Engineer: The target is a pyridoxamine 5'-phosphate oxidase family protein from Actinomycetota.

Target sequence: MGTRVGPIRTLGVNMKLVDSHSGVEVIERSECLALLQSRFVGRLAVVEGGQPQIYPVNYAMDGDHVIFRTGEGTKFAVSSRGGAVSFEIDDVDLHTRTAWSVVVSGWARVIDDLIRIERLVAVELEPWSAPSHDHWVAINPERITGRRVAPGTRRAAS

Starting minibinder: MSSKEENIDRIIELLEKFIEKLQNPPPDADYYYLVRLLNRGEFVKKLLKEEIEKNGPSEKGEEVLERFEEVKEKVEEQLEEMKEEFEEEKEERR

Structure prediction before any mutation:
């Protein structure tokens, strides 16, 4: 009998949501999606010619897809051909000494059906000013991961 | 407190931040800023409703949902007035 190992879903909850050894909390998907709504700019990571590149982009969410415009010319044309990309947002709160980040990993493609996106996302990304030649790109998420850190009890201690 | 309760509490906190920004926008907030903020708050509201349905009632969750609807109604009235003023200005420039 072959040992085919499927996903482990005993309770529908990932039992590794909190990593107690490092003090890093794993953020659940629903909060990751809520955090993605809380920012207007993120970092798009792509590989071009074997080199990683990072570009700040204005973005919006359509469900769990990250939507942005490629108004920067040809650099984003590579990602619009379905290339693998990552997208990141974060925040640091110096008062509470907490930080969080959300990373979306997936692949990018140009979207042609913009009816829903144009009514909602275009207003958000380009309210009333009209660049005439841009392409809209969606990141299809394969994975959304979130992490939170807070002041440890690392013991400054003793 | 379970990690599910912490997750709901975090989403509530985020929706409260949207409420605060909608009630106290920056002085230079314009029509587009308010529309974007309202739309994003709507998505966070939807996510909170889904979490409550999955994980059971949350009194704090229901309270913040109600507060958001009250603020949304006020902002939508403000947005309609701002839009009418914009259209009137365009007609006068003819």
């Amino acid at each position: 009998m072959g040992t085919r190992v499927g996903p482990i879903r005993t309770l529908g909850v990932n039992m590794k949501l909190v990593d107690s050894h490092s003090g890093v909390e794993v953020i659940e998907r629903s909060e990751c999606l809520a955090l993605l709504q809380s920012r207007f700019v993120g970092r798009l990571a792509v590989v071009e010619g074997g080199q990683p590149q990072i570009y700040p982009v204005n973005y919006a969410m359509d469900g769990d897809h990250v939507i942005f415009r490629t108004g920067e010319g040809t650099k984003f044309a590579v990602s619009s051909r379905g290339g693998a990309v990552s997208f990141e947002i974060d925040d640091v709160d110096l008062h509470t000494r907490t930080a969080w980040s959300v990373v979306v990993s997936g692949w990018a493609r140009v979207i042609d059906d913009l009816i829903r996106i144009e009514r909602l996302v275009a207003v958000e990304l380009e309210p009333w000013s009209a660049p005439s030649h841009d392409h809209w790109v969606a990141i299809n998420p394969e994975r959304i991961t979130g992490r939170r850190v807070a002041p440890g009890t690392r013991r400054a201690a003793s | 407190m379970s990690s599910k309760e912490e997750n709901i509490d975090r989403i509530i906190e985020l929706l409260e931040k949207f409420i605060e920004k909608l009630q106290n926008p920056p002085p230079d907030a314009d029509y587009y800023y308010l529309v974007r903020l309202l739309n994003r708050g709507e998505f966070v509201k939807k996510l909170l409703k889904e979490e409550i349905e999955k994980n059971g009632p949350s009194e704090k969750g229901e309270e913040v949902l109600e507060r958001f609807e009250e603020v949304k109604e006020k902002v939508e009235e403000q947005l309609e007035e701002m839009k009418e003023e914009f259209e009137e200005e365009k007609e006068e420039r003819r």

Analyst: Every structure and binding effect discussed here is predicted, not measured.

Engineer: Is complex formation favoured or disfavoured by R40N in the binder?

Analyst: Strongly disfavoured, with no reliable binding pose predicted. R40, on binder helix 2, hydrogen-bonds to the backbone of target Q37, R39 and Y59 and forms a salt bridge with target E124. Short, neutral asparagine probably cannot span that network.

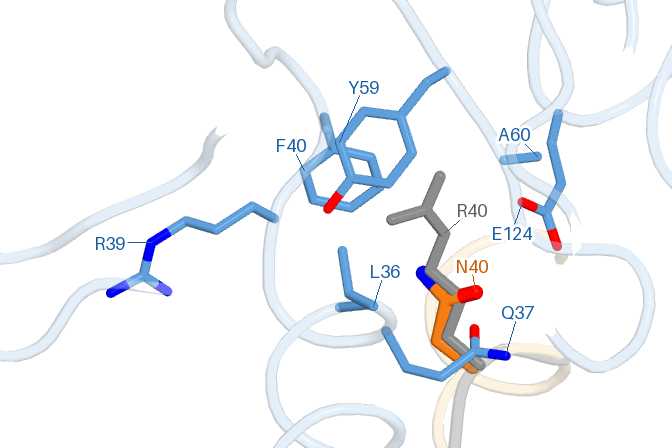
R40N overlaid on the baseline pose near target Q37, R39, Y59 and E124, with the old side chain gray, the new one orange and target residues blue. Dashes in these pictures mark polar contacts in a single prediction; the text counts only contacts that most of the models share.

Engineer: Would E76L leave the binder binding any differently from the baseline?

Analyst: No, essentially no differently in the model. Neither side chain at this helix 3 position makes lasting target contact. Binder Y32 picks up target L125, without evident benefit, so E76 stays.

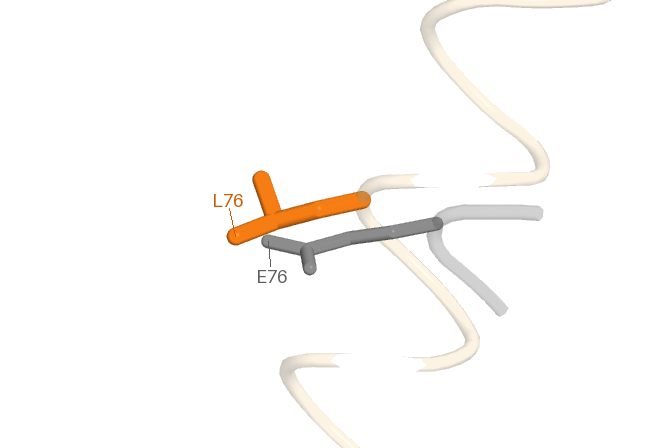
E76L, with no target residue close enough to draw.

Engineer: For binding, is N39V an upgrade or a downgrade?

Analyst: A predicted upgrade, and the new baseline. On helix 2, asparagine rests against target L120, whereas valine meets V123 and E124. A small nonpolar group likely suits target V123 and the carbon stem of E124.

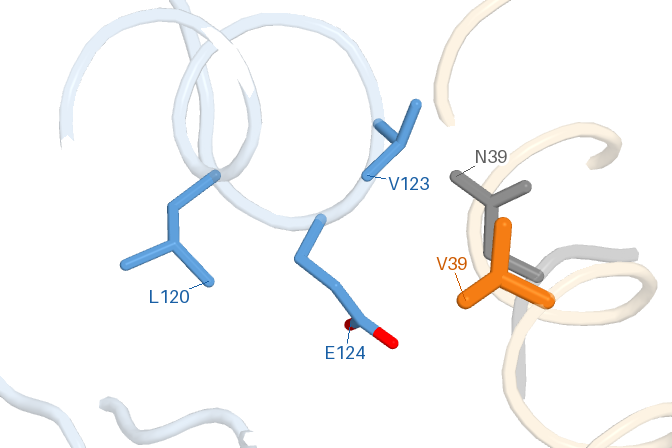
N39V with target L120, V123 and E124.

Engineer: Should I expect E51D to leave binding intact, or change it?

Analyst: Expect a change, much for the worse, with no dependable pose. E51 on helix 2 touches and hydrogen-bonds to target S30. Aspartate keeps the charge but is a carbon shorter, which suggests that reach matters.

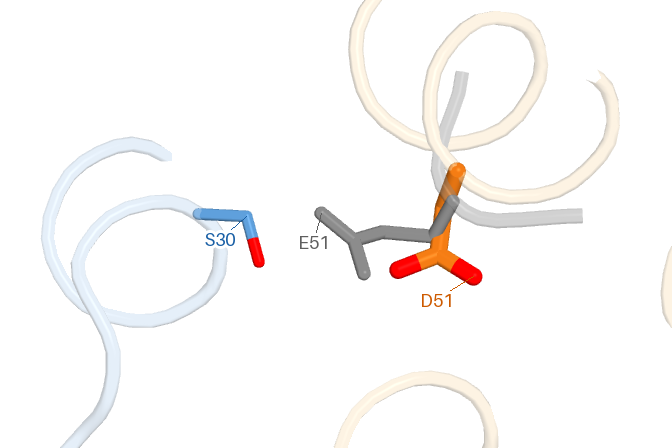
E51D with target S30.

Engineer: Tell me what N7W+E51M does to affinity.

Analyst: It lowers predicted affinity sharply, leaving the placement uncertain. N7 on helix 1 hydrogen-bonds to target E28 and S30, and E51 also bonds to S30. Tryptophan may crowd the site, and methionine cannot replace a carboxylate's bonding, but their effects can't be separated.

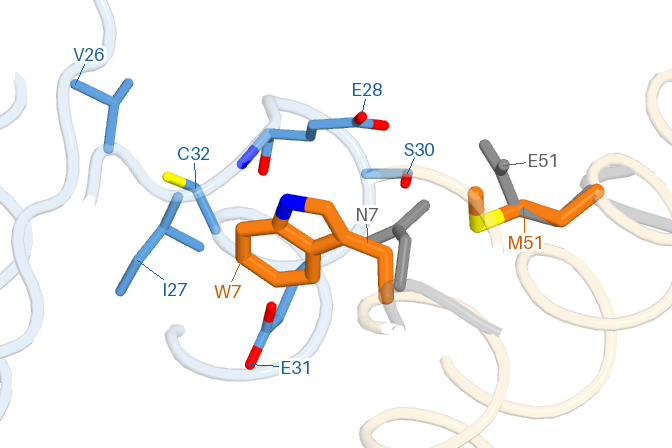
N7W+E51M overlaid on the baseline pose near target E28, S30 and E31.

Engineer: Would R10W help or hurt the interaction?

Analyst: Hurt, badly: the model finds no convincing arrangement. R10 on helix 1 lies against target E31 and R148. Tryptophan removes a positive charge beside R148, but its rigid rings may not fit where flexible arginine does.

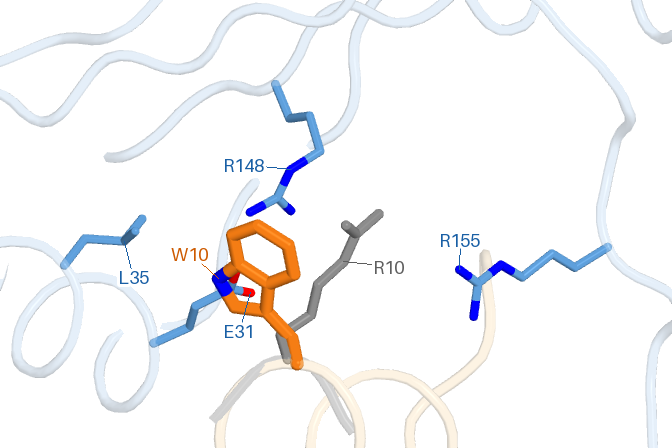
R10W overlaid on the baseline pose near target E31, L35 and R148.

Engineer: Does R40Y favour or disfavour complex formation?

Analyst: It heavily disfavours it, and the predicted complex becomes unreliable. Tyrosine is large, but has neither arginine's charge for target E124 nor its array of donors for the target backbone. Bulk alone seems insufficient.

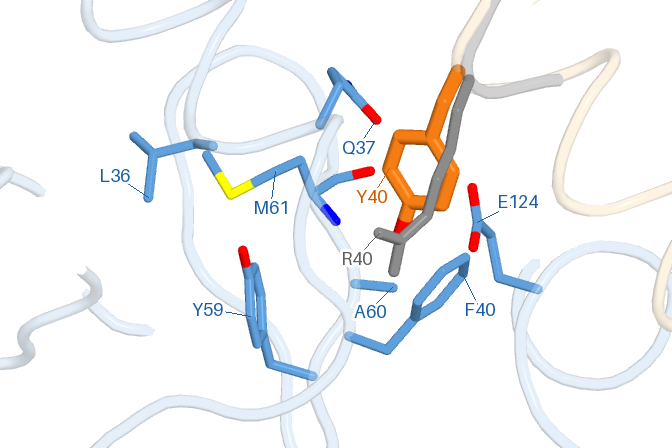
R40Y overlaid on the baseline pose near target Q37, F40, Y59 and E124.

Engineer: Would K17D bind any differently from the baseline?

Analyst: Yes, more strongly by prediction, so it is kept. Neither residue at this helix 1 position steadily touches the target. Binder R36 gains a salt bridge with target E124, but the contacts don't reveal how the charge reversal would cause that.

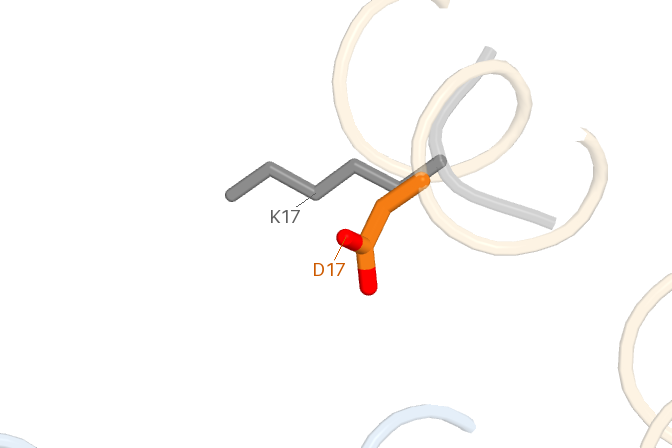
K17D, with no target residue close enough to draw.

Engineer: Is I11T an upgrade or a downgrade?

Analyst: A large predicted downgrade, without a settled pose. I11 on helix 1 sits against target S30 and E31. Threonine keeps the branching but is smaller and polar, probably giving up needed hydrophobic packing.

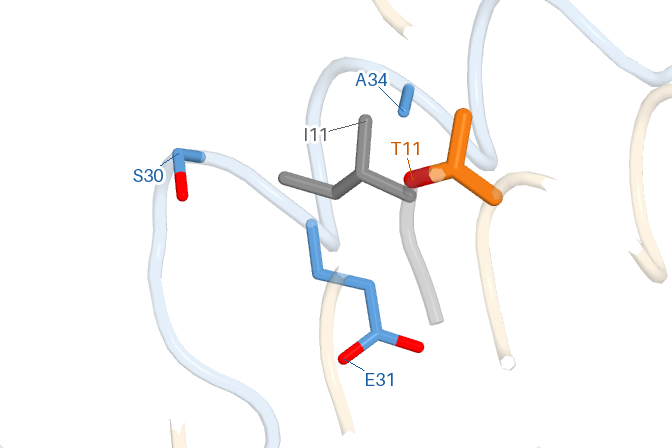
I11T with target S30, E31 and A34.

Engineer: Should I expect V44A to preserve binding, or change it?

Analyst: Expect it to be far weaker, with no trustworthy pose. V44 on helix 2 covers target A34 and Q37. Trimming it to alanine plausibly leaves a gap against that target helix.

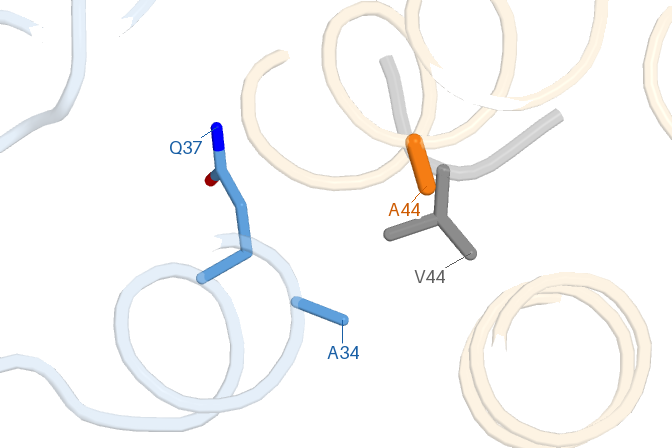
V44A with target A34 and Q37.

Engineer: What does N7T do to affinity?

Analyst: It raises computed affinity and joins the baseline. Threonine still leans on target E28 but drops asparagine's hydrogen bonds to E28 and S30, so those appear dispensable. Binder R10 gains a salt bridge with target E25, and binder E51 no longer sits near the like-charged E28. Better charge placement may explain the gain.

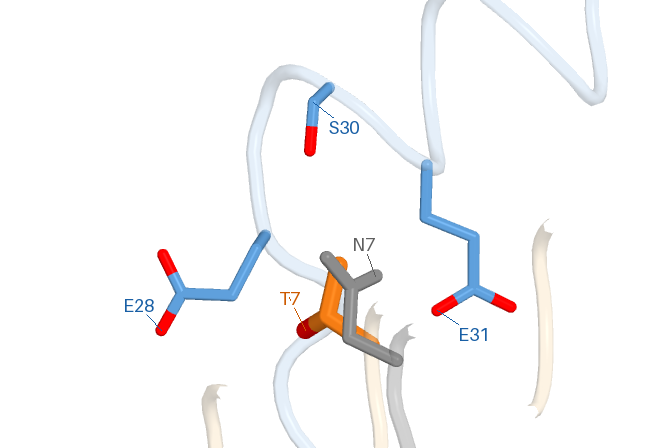
N7T with target E28, S30 and E31.

Engineer: Would V44I+L47I help or hurt?

Analyst: Help, the model says, and both carry forward. On helix 2, I44 keeps target Q37 but loses A34, while I47 adds target S30 to leucine's L33 and A34. Binder I11 now reaches target A34, and binder R36 hydrogen-bonds to target N58. The surfaces may fit more closely, though neither substitution can be credited alone.

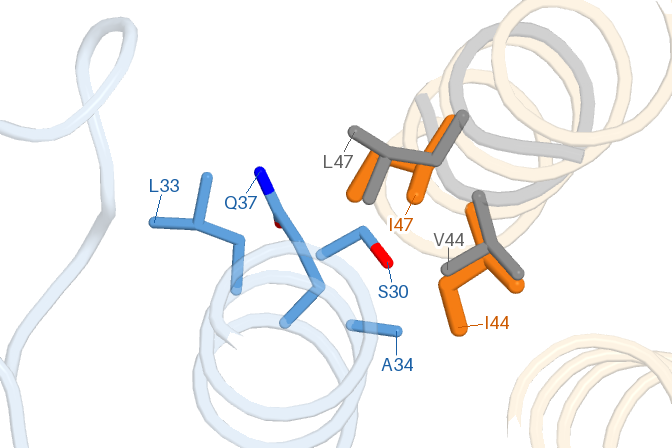
V44I+L47I with target S30, L33, A34 and Q37.

Engineer: Is complex formation favoured or disfavoured by E73K?

Analyst: Neither; predicted formation is about the same. This helix 3 position has no persistent target contact with either charge, which probably explains the indifference. The baseline stands.

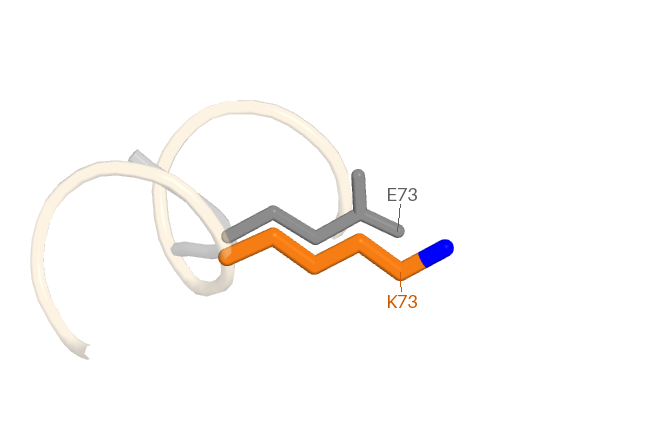
E73K, with no target residue close enough to draw.

Engineer: Would R10N+E77K bind any differently?

Analyst: No, much the same in the prediction, and neither is kept. N10 touches and hydrogen-bonds to target E31, giving up both the packing and the charge clash with target R148, which may cancel out. Position 77 on helix 3 stays off the interface. At least in this pairing, position 10 doesn't need arginine.

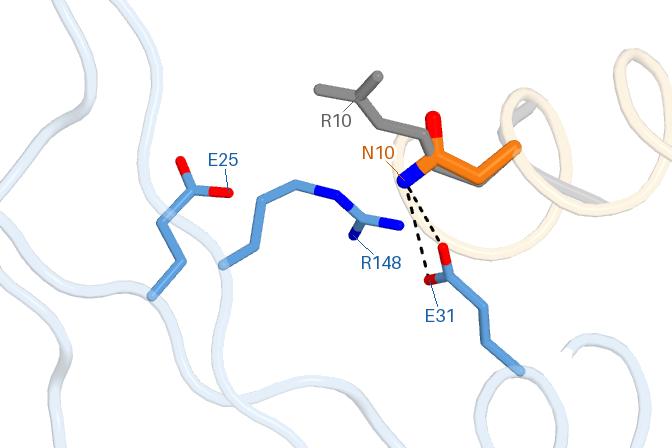
R10N with target E25, E31 and R148.

Engineer: On the current baseline, is R40N an upgrade or a downgrade?

Analyst: A steep predicted downgrade, though this time there is a pose to read. Asparagine holds only target Q37, losing the backbone bonds to target R39 and Y59, the packing against target F40 and the salt bridge with E124. Binder R36 loses its E124 bridge too. The accumulated gains don't compensate.

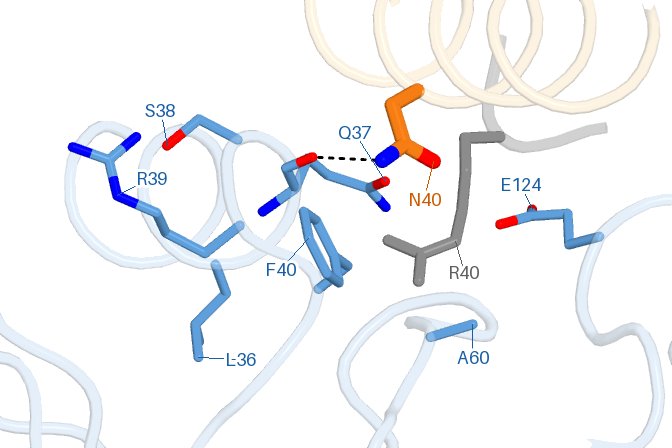
R40N with target Q37, R39, F40 and E124.

Engineer: Should I expect I11Q to leave binding intact, or change it?

Analyst: Expect a large change for the worse. Glutamine hydrogen-bonds to target S30 but surrenders isoleucine's packing against S30, E31 and A34, and binder R36 loses its bond to target N58. As with threonine, polarity seems a poor trade for nonpolar contact.

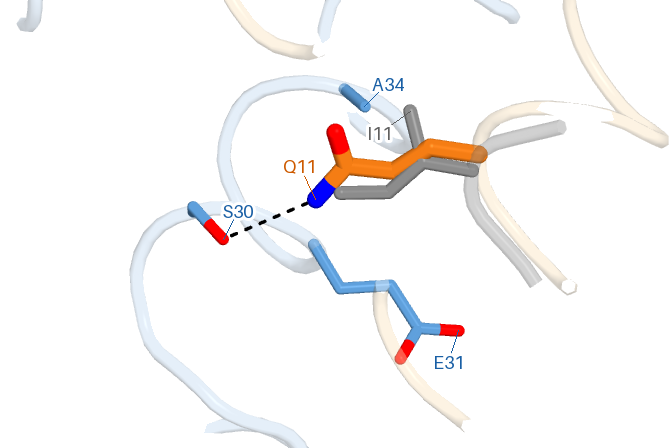
I11Q with target S30, E31 and A34.

Engineer: Tell me what K54Q does to affinity.

Analyst: It leaves modelled affinity about unchanged. Although on helix 2, neither lysine nor glutamine engages the target consistently, so removing the charge seems to matter little. K54 remains.

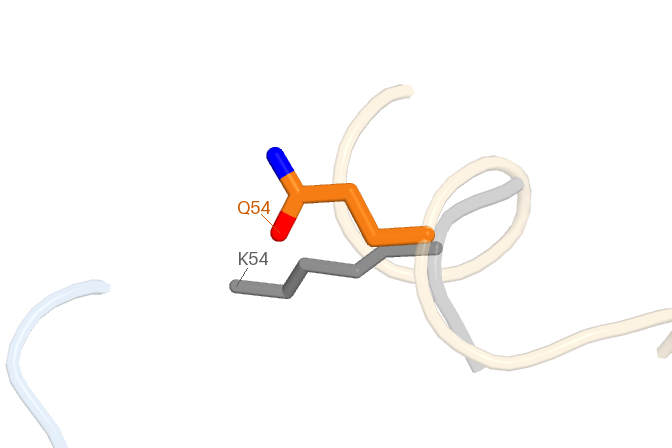
K54Q, with no target residue close enough to draw.

Engineer: Would F43I help or hurt the interaction?

Analyst: Hurt considerably, with no credible pose predicted. F43 on helix 2 lies against target Q37. Isoleucine is also hydrophobic, so the ring's breadth or flat shape is probably what counts.

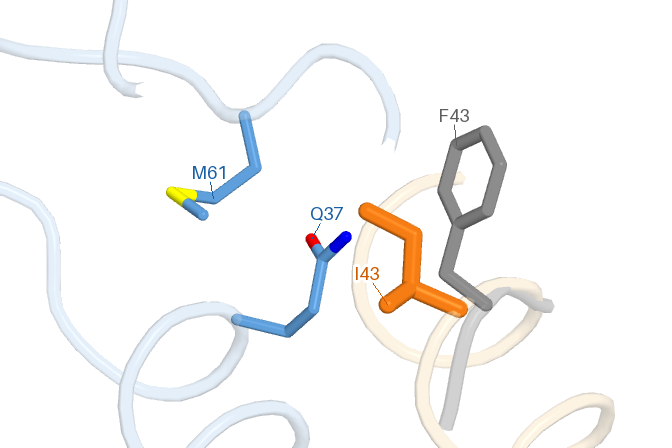
F43I overlaid on the baseline pose near target Q37 and M61.

Engineer: Which candidate comes out best overall?

Analyst: The one carrying N7T+K17D+N39V+V44I+L47I. It is predicted to bind far better than the start, with a confidently modelled interface.

Its sequence: MSSKEETIDRIIELLEDFIEKLQNPPPDADYYYLVRLLVRGEFIKKILKEEIEKNGPSEKGEEVLERFEEVKEKVEEQLEEMKEEFEEEKEERR

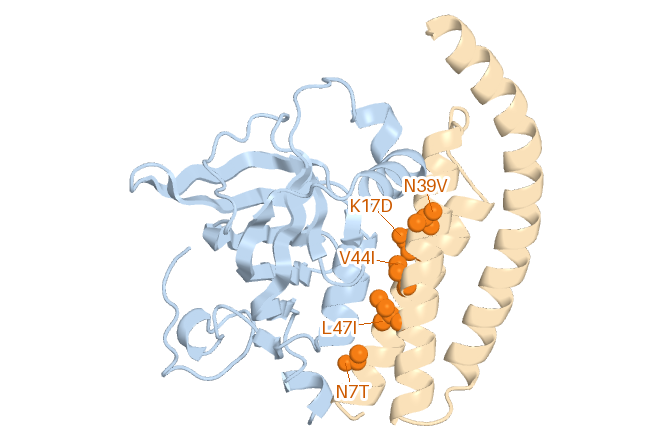
The final complex, with the target pale blue, the binder pale orange and side chains that differ from the start as orange spheres.

Engineer: What does this target want from a binder?

Analyst: The predictions favour two binder helices covering the target helix from S30 to S38, with one also reaching V123 to P127. They favour arginine at binder position 40 for the target backbone and E124, supported by R36, and a full-length glutamate at 51 for target S30.

Around those polar anchors, they favour well-fitted nonpolar side chains on the binder: isoleucine at 11, valine at 39, phenylalanine at 43, and isoleucines at 44 and 47 as a pair. Compact threonine suits position 7, and aspartate at 17 helps for unclear reasons.

They argue against replacing R40, shortening E51, making position 11 polar, shrinking 43 or 44, and putting tryptophan at 10. The substitutions tried at 54 and on helix 3 offer no predicted gain.